A binder for this site on bacterial 6-carboxy-5,6,7,8-tetrahydropterin synthase faced an awkward chemical problem. The surface was built mostly from loops and strands, with a few hydrophobic side chains scattered among histidines, arginines and carboxylates. Covering such a surface strips water from polar groups, a cost that new contacts have to repay.

The target sequence was: MFQAKVVDSFSAAHRLRGYQGDCERLHGHNYRVEVTVKSHTLDGTGIVMDFRDLKTLLKKTLDELDHRYLNDLPWFQEQNPSAEHIARAIFEHLSPSIPSPVTLKEVVVWENEACCVSYSHQEETA

The starting design, a helical minibinder of 64 residues, was: SSYEELKAELEELEDEAMELMQRYRRVREGGGSEEDAEEEAELKALIAAYIDQMDRLNRALEQQ

This is the structural model for those sequences.
Amino acid sequence: MFQAKVVDSFSAAHRLRGYQGDCERLHGHNYRVEVTVKSHTLDGTGIVMDFRDLKTLLKKTLDELDHRYLNDLPWFQEQNPSAEHIARAIFEHLSPSIPSPVTLKEVVVWENEACCVSYSHQEETA
Amino acid sequence: SSYEELKAELEELEDEAMELMQRYRRVREGGGSEEDAEEEAELKALIAAYIDQMDRLNRALEQQ
Repeated sequence: MFQAKVVDSFSAAHRLRGYQGDCERLHGHNYRVEVTVKSHTLDGTGIVMDFRDLKTLLKKTLDELDHRYLNDLPWFQEQNPSAEHIARAIFEHLSPSIPSPVTLKEVVVWENEACCVSYSHQEETA
Repeated sequence: SSYEELKAELEELEDEAMELMQRYRRVREGGGSEEDAEEEAELKALIAAYIDQMDRLNRALEQQ
């Protein structure tokens, strides 16, 4: 199994609603996003996927979030834009764009240098 | 009262950041003229600065 990873970032603001007294404070973060794809096979040039192509797909996905108030986006009308929901939403929006036989393995979202959340679909066990 | 002062400062930044993000949304959805591209770049720089400042103030508030 081969894996390839690219990294990008976006900046956004959000509110997490409904907890103690309806949290009203706007929080801004510079999110770092790591995306891992996987394949059992390499292409004719011996790679999983061109890093430039993968970075372009990721950037298009992140452009929807970048410099936005996340709570207003269609992505988060039914759920708070927590780091967990952000990671899952990026995964779900990016995954259909990944060309066969490559598949999306994992999205990791860092809110800061110390804290991250990851999302992946259920994997086959070894 | 330094907590109250930080909280008040943060609330003002939030209002300004929200206005900038709303303006950015309109520019991004607009035409794409050369003037819009320059305004978009300026708004992104301002929004990034406000996000950094809000992050710093929120951390300071949590240390109170």

Every structure and binding outcome described here was predicted by computation, and none was measured.

In the starting model, the binder's first helix touched the target loops around L26 and R68, while its second helix reached from target H67 to the region around target G28. Each mutant was made from, and compared with, the best design up to that point, called the parent sequence.

In the M21T mutant, predicted recognition of the target was far poorer than in the parent sequence. Binder M21, on the first helix, had rested against target A13, H67, R68 and Y69, and with threonine there the binder could not be placed reliably. A short, branched, polar side chain probably could not fill the same space, and threonine is also less suited to a helix.

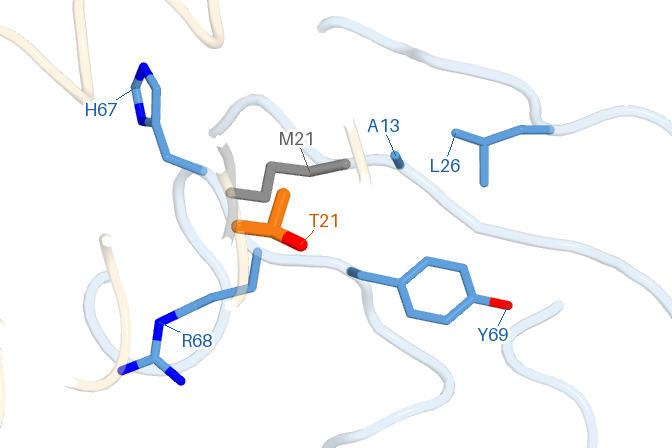
Binder mutation M21T, with the old side chain in gray, the new one in orange, and target A13, L26, H67, R68 and Y69 in blue. The close-ups each come from a single predicted structure, whose polar contacts are dashed; the text goes by what most predictions agree on, which may be fewer bonds.

For mutation Y24T, the computed call was binding greatly weakened relative to the parent sequence. Binder Y24, a turn further along the same helix, had lain against target H67 and R68, and the mutant gave no trustworthy bound arrangement. An aromatic ring offers a broad face to histidine and arginine, which threonine presumably could not replace.

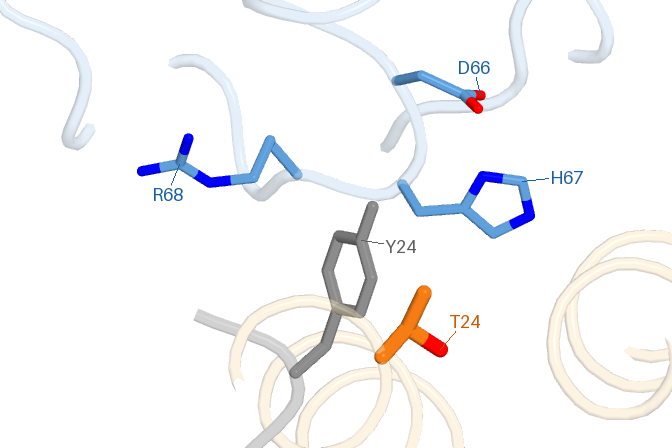
Binder mutation Y24T beside target D66, H67 and R68.

With D52H, predicted binding held at about the level of the parent sequence, which was retained. Binder D52, on the second helix, had formed a hydrogen bond with target N30, whereas histidine found no consistent partner. That bond apparently added little, perhaps because water could serve both side chains about as well.

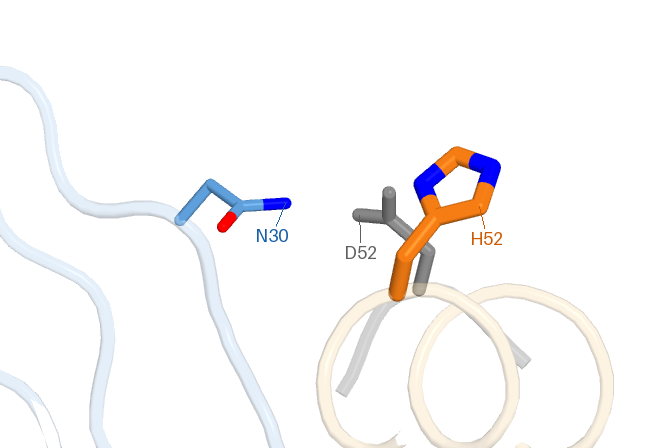
Binder mutation D52H beside target N30.

The predicted affinity of the Y24H mutant, set against the parent sequence, came out behind. Where tyrosine had packed against target H67 and R68, histidine only grazed target D66 and H67. The loss was milder than with threonine, suggesting that a smaller, more polar ring did part of tyrosine's job.

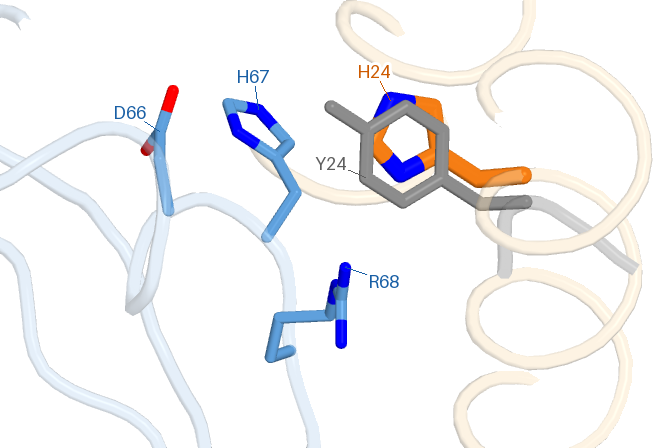
Binder mutation Y24H with target D66, H67 and R68.

In the A48S mutant, modelled recognition of the target improved over the parent sequence. Alanine, on the second helix, had scarcely reached target H67, but serine formed a hydrogen bond to it. A turn away, binder K44 also gained a salt bridge with target D66. The hydroxyl seemed to give the histidine a polar partner with little added bulk, and A48S was carried forward.

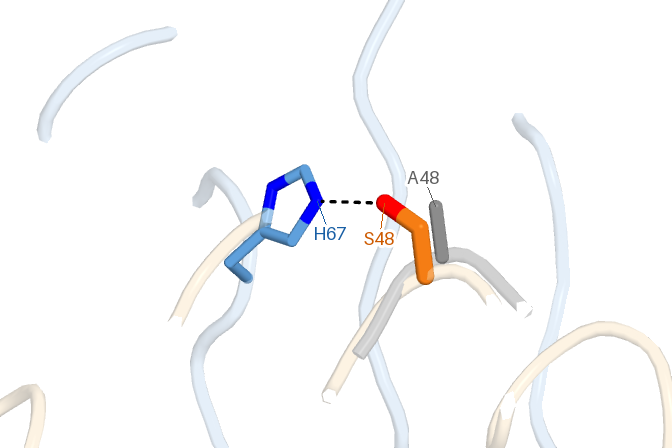
Binder mutation A48S beside target H67.

For E14A, M21G and L61F together, the prediction was much weaker binding than in the parent sequence. Binder E14 had made a salt bridge with target R15 and had both packed against target L26 and hydrogen-bonded to its backbone. Binder M21 had contacted target A13, R68 and Y69, and binder L61 had touched target R25. No dependable complex emerged for the mutant. Losing methionine was a plausible cause, given M21T, but the mutations could not be judged separately.

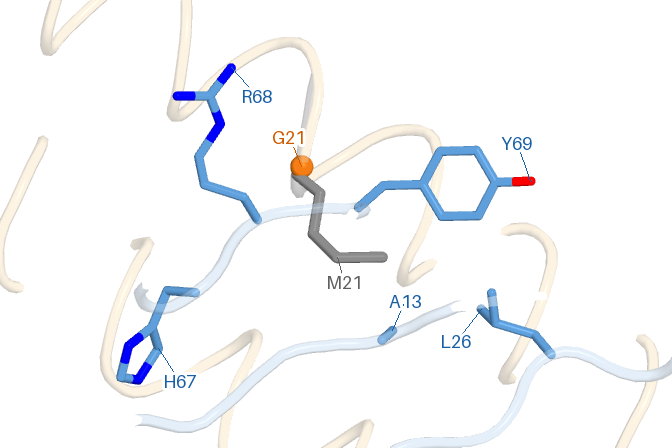
M21G, with the mutant laid onto the parent's pose, near target A13, L26, H67, R68 and Y69.

With L10Y, computed binding stayed about the same, and the mutation was not kept. Tyrosine preserved this first-helix position's packing against target R25 and added a hydrogen bond to the backbone of target L26. However, binder N58 lost its own bond to that backbone and its contact with target H27, while binder L61 lost touch with target R25. The gain and losses may simply have cancelled.

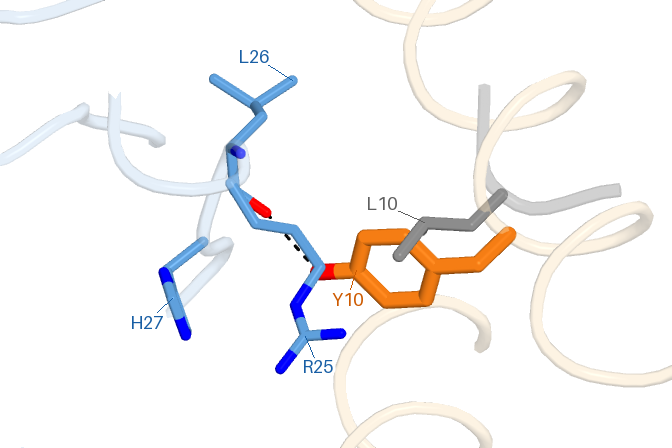
Binder mutation L10Y with target R25, L26 and H27.

The expected affinity of the S48D mutant fell behind that of the parent sequence. Like serine, aspartate hydrogen-bonded to target H67, and it packed against that residue as well, so the contacts alone did not explain the loss. One possibility was that the larger, charged group cost more to remove from water.

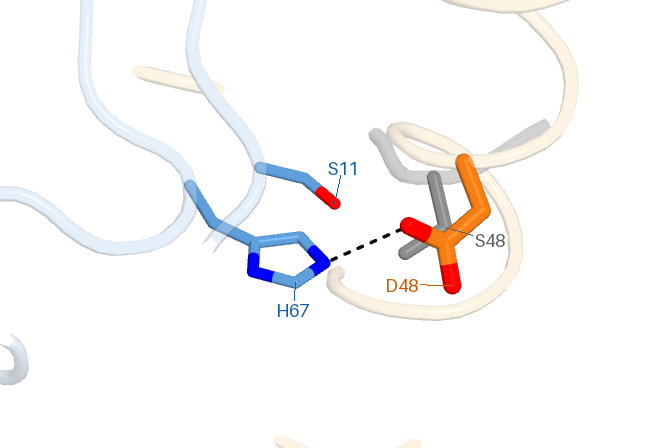
Binder mutation S48D with target S11 and H67.

In the I47Q mutant, predicted recognition was poorer than in the parent sequence. Binder I47, on the second helix, had pressed against target H67, whereas glutamine merely brushed target H67, R68 and Y69. The binder also shifted: its E11 and E14 gained contacts with target R25, but its L10 left that arginine, its E14 lost the bond to the target L26 backbone, and its M21 left target A13. Hydrophobic packing at position 47 therefore seemed to help seat the whole binder.

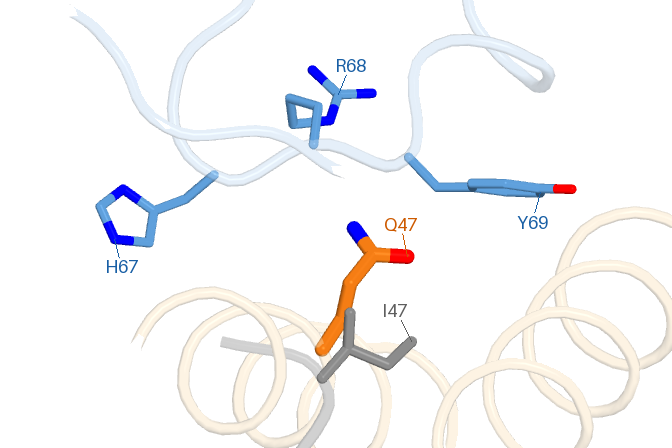
I47Q, with the old binder laid onto the new pose, near target H67, R68 and Y69.

For the pair D52N and M54L, the computed call was binding greatly improved relative to the parent sequence, and both were carried forward. On the second helix, residue 52 still hydrogen-bonded to target N30 and residue 54 still lay against target L26, so no new partner at either position accounted for the gain. A neutral amide may have been cheaper to bury than a carboxylate, and leucine has less flexibility to lose than methionine. Neither mutation was tested alone, so the credit belonged to the pair.

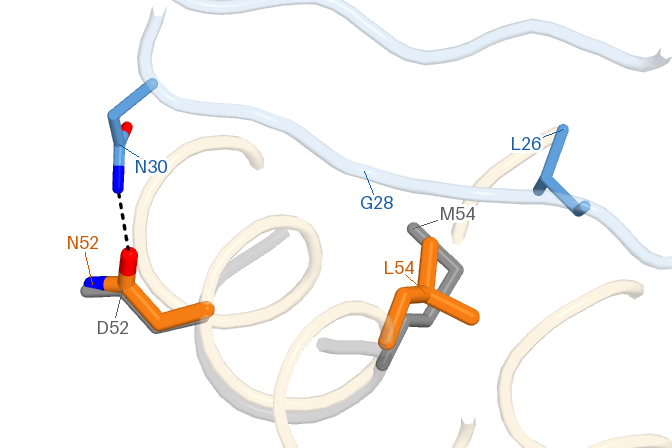
Binder mutations M54L and D52N with target L26, G28 and N30.

With I51V, modelled binding held roughly steady, and the parent sequence stayed in place. Binder I51, on the second helix, had covered target strand residues S11, A12, G28 and H29, of which valine reached only G28 and H29. A smaller branched hydrophobe appeared sufficient, implying that the contacts with target S11 and A12 contributed little.

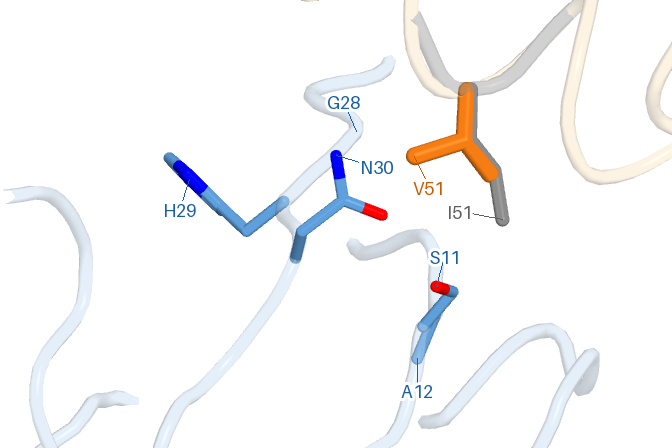
Binder mutation I51V with target S11, A12, G28, H29 and N30.

The predicted affinity of the Y24W mutant came out behind that of the parent sequence. Tryptophan kept the contact with target H67 and added a hydrogen bond to the backbone of target D66, but no longer packed against target R68. Elsewhere, binder N58 gained a hydrogen bond to target H27, and binder Q22 lost one to target D72. With smaller and larger replacements all faring worse, tyrosine's particular fit across target H67 and R68 seemed to matter more than sheer size.

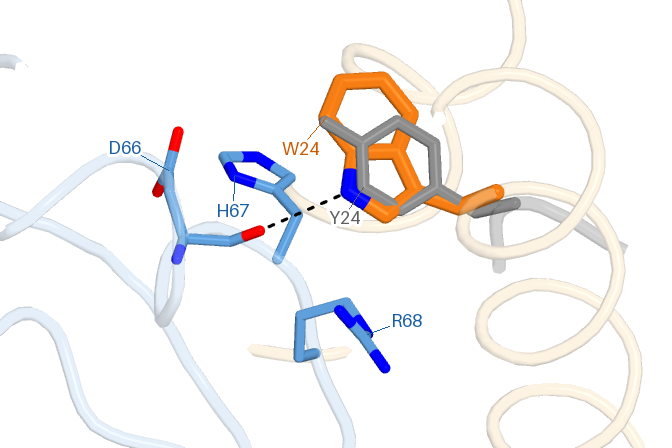
Binder mutation Y24W beside target D66, H67 and R68.

In the mutant combining R25W, I51Q and L54Y, computed recognition was far poorer than in the parent sequence. The binder's own R25, on the first helix, had lain against target R68 and formed a salt bridge with target D72. Binder I51 had covered the target strands, and binder L54 had met target L26. The mutant could not be positioned with any certainty. Added polarity at 51 or bulky rings at 25 and 54 could each have been responsible.

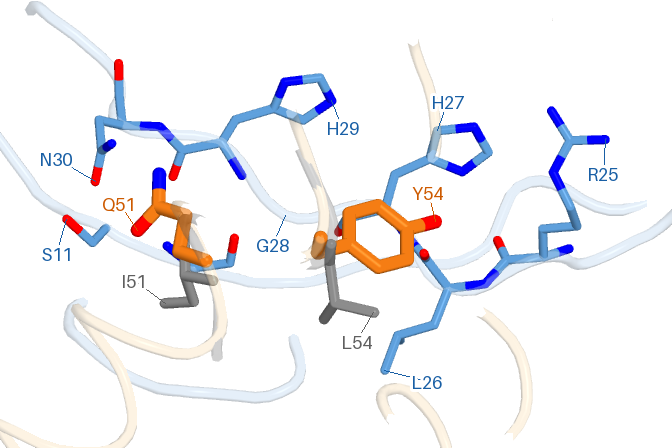
I51Q and L54Y, with the mutant laid onto the parent's pose, near target S11, A12 and R25 through N30.

For I47A with I51V, the prediction was weaker binding than in the parent sequence. Alanine made only glancing contact with target H67, and valine again gave up target S11 and A12. On the first helix, binder M21 traded target Y69 for H67, binder Y24 lost target R68, and binder Q22 lost target D72, although binder R25 gained hydrogen bonds to the target backbone at D63 and D66. Because I51V alone had been tolerated, I47A was the likelier cause.

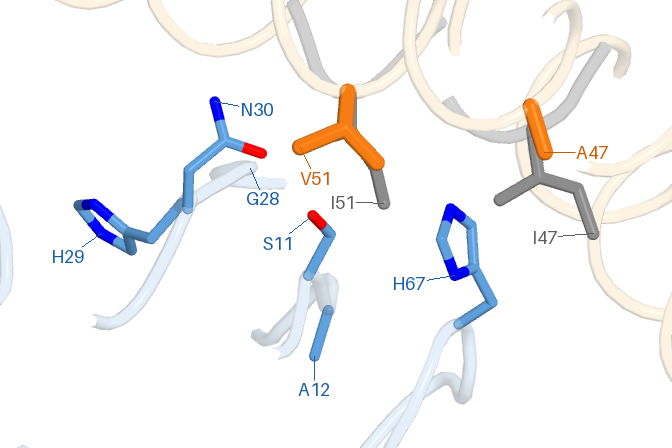
Binder mutations I51V and I47A with target S11, A12, G28, H29, N30 and H67.

With R25A, L61I and E62D, predicted binding improved, and this mutant became the parent sequence. Binder R25 had held a positive charge close to target R68. Alanine removed that charge and nearly all of the contact, along with the salt bridge to target D72. Binder Q22 also lost its bond to target D72, and binder R28 now sat near target R68. At the end of the second helix, I61 preserved the packing against target R25, while D62 formed a salt bridge with that arginine, which glutamate had hardly touched. Reduced repulsion and the new ion pair were both plausible contributors, but neither was isolated.

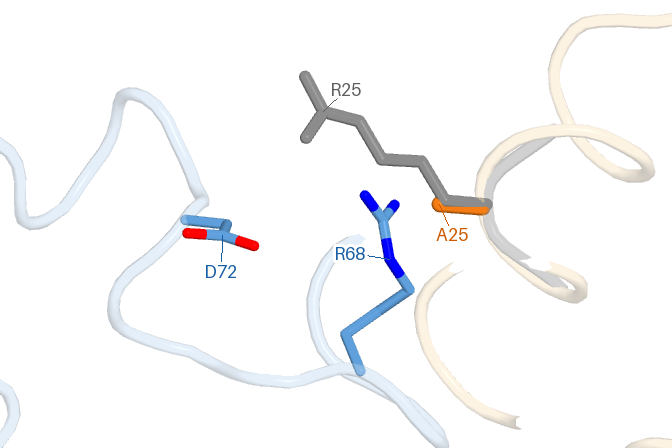
Binder mutation R25A with target R68 and D72.

The expected affinity of the mutant carrying E19A, M21L and I51V came out about even with the parent sequence, and none of these mutations was kept. Binder position 19 had no lasting target contact before or after. Leucine at 21 retained target R68 and Y69 but lost A13, and valine at 51 again retained only target G28 and H29. In this combination, at least, another sizeable hydrophobe seemed able to stand in for methionine.

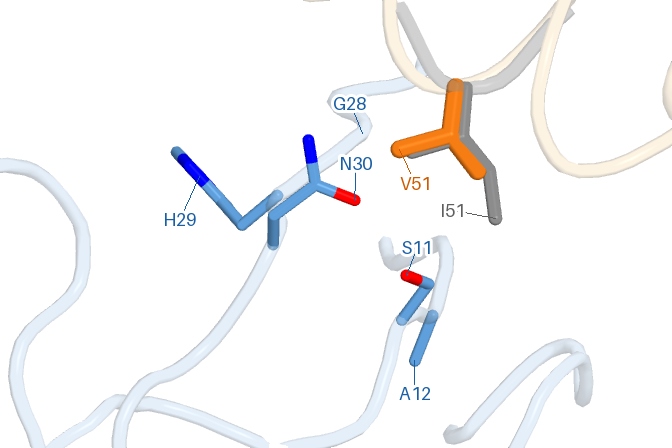
Binder mutation I51V near target S11, A12, G28, H29 and N30.

The best design overall carried R25A, A48S, D52N, M54L, L61I and E62D. It was predicted to bind far better than the starting design, and its interface was modelled with confidence.

Its sequence was: SSYEELKAELEELEDEAMELMQRYARVREGGGSEEDAEEEAELKALISAYINQLDRLNRAIDQQ

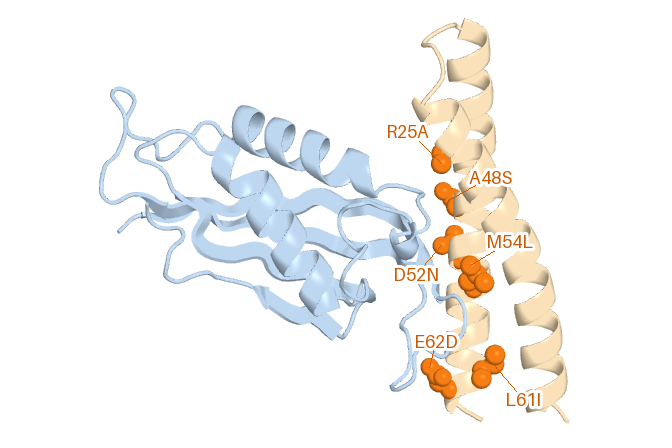
The whole final complex, with the target in pale blue, the binder in pale orange, and side chains that differ from the start as orange spheres.

Taken together, the predictions favored a binder that fitted closely around target H67, R68 and Y69. That meant a sizeable hydrophobe such as methionine at binder position 21, tyrosine at 24, isoleucine at 47 and a small, neutral hydrogen-bonding side chain at 48, with binder K44 pairing with target D66. Over the target strands, they accepted either isoleucine or valine at 51. They strongly favored the combination of asparagine at 52, facing target N30, and leucine at 54, facing target L26.

Around these positions, the favored design paired opposite charges: binder E14, R28, R59 and D62 met target R15, D63, E113 and R25, respectively, though none of these pairs was tested alone. Alanine at binder position 25, isoleucine at 61 and aspartate at 62 were favored as a set. The predictions argued against very short side chains at 21, threonine or other rings at 24, small or polar residues at 47, and aspartate at 48. They also gave no reason to trade established packing for an extra hydrogen bond.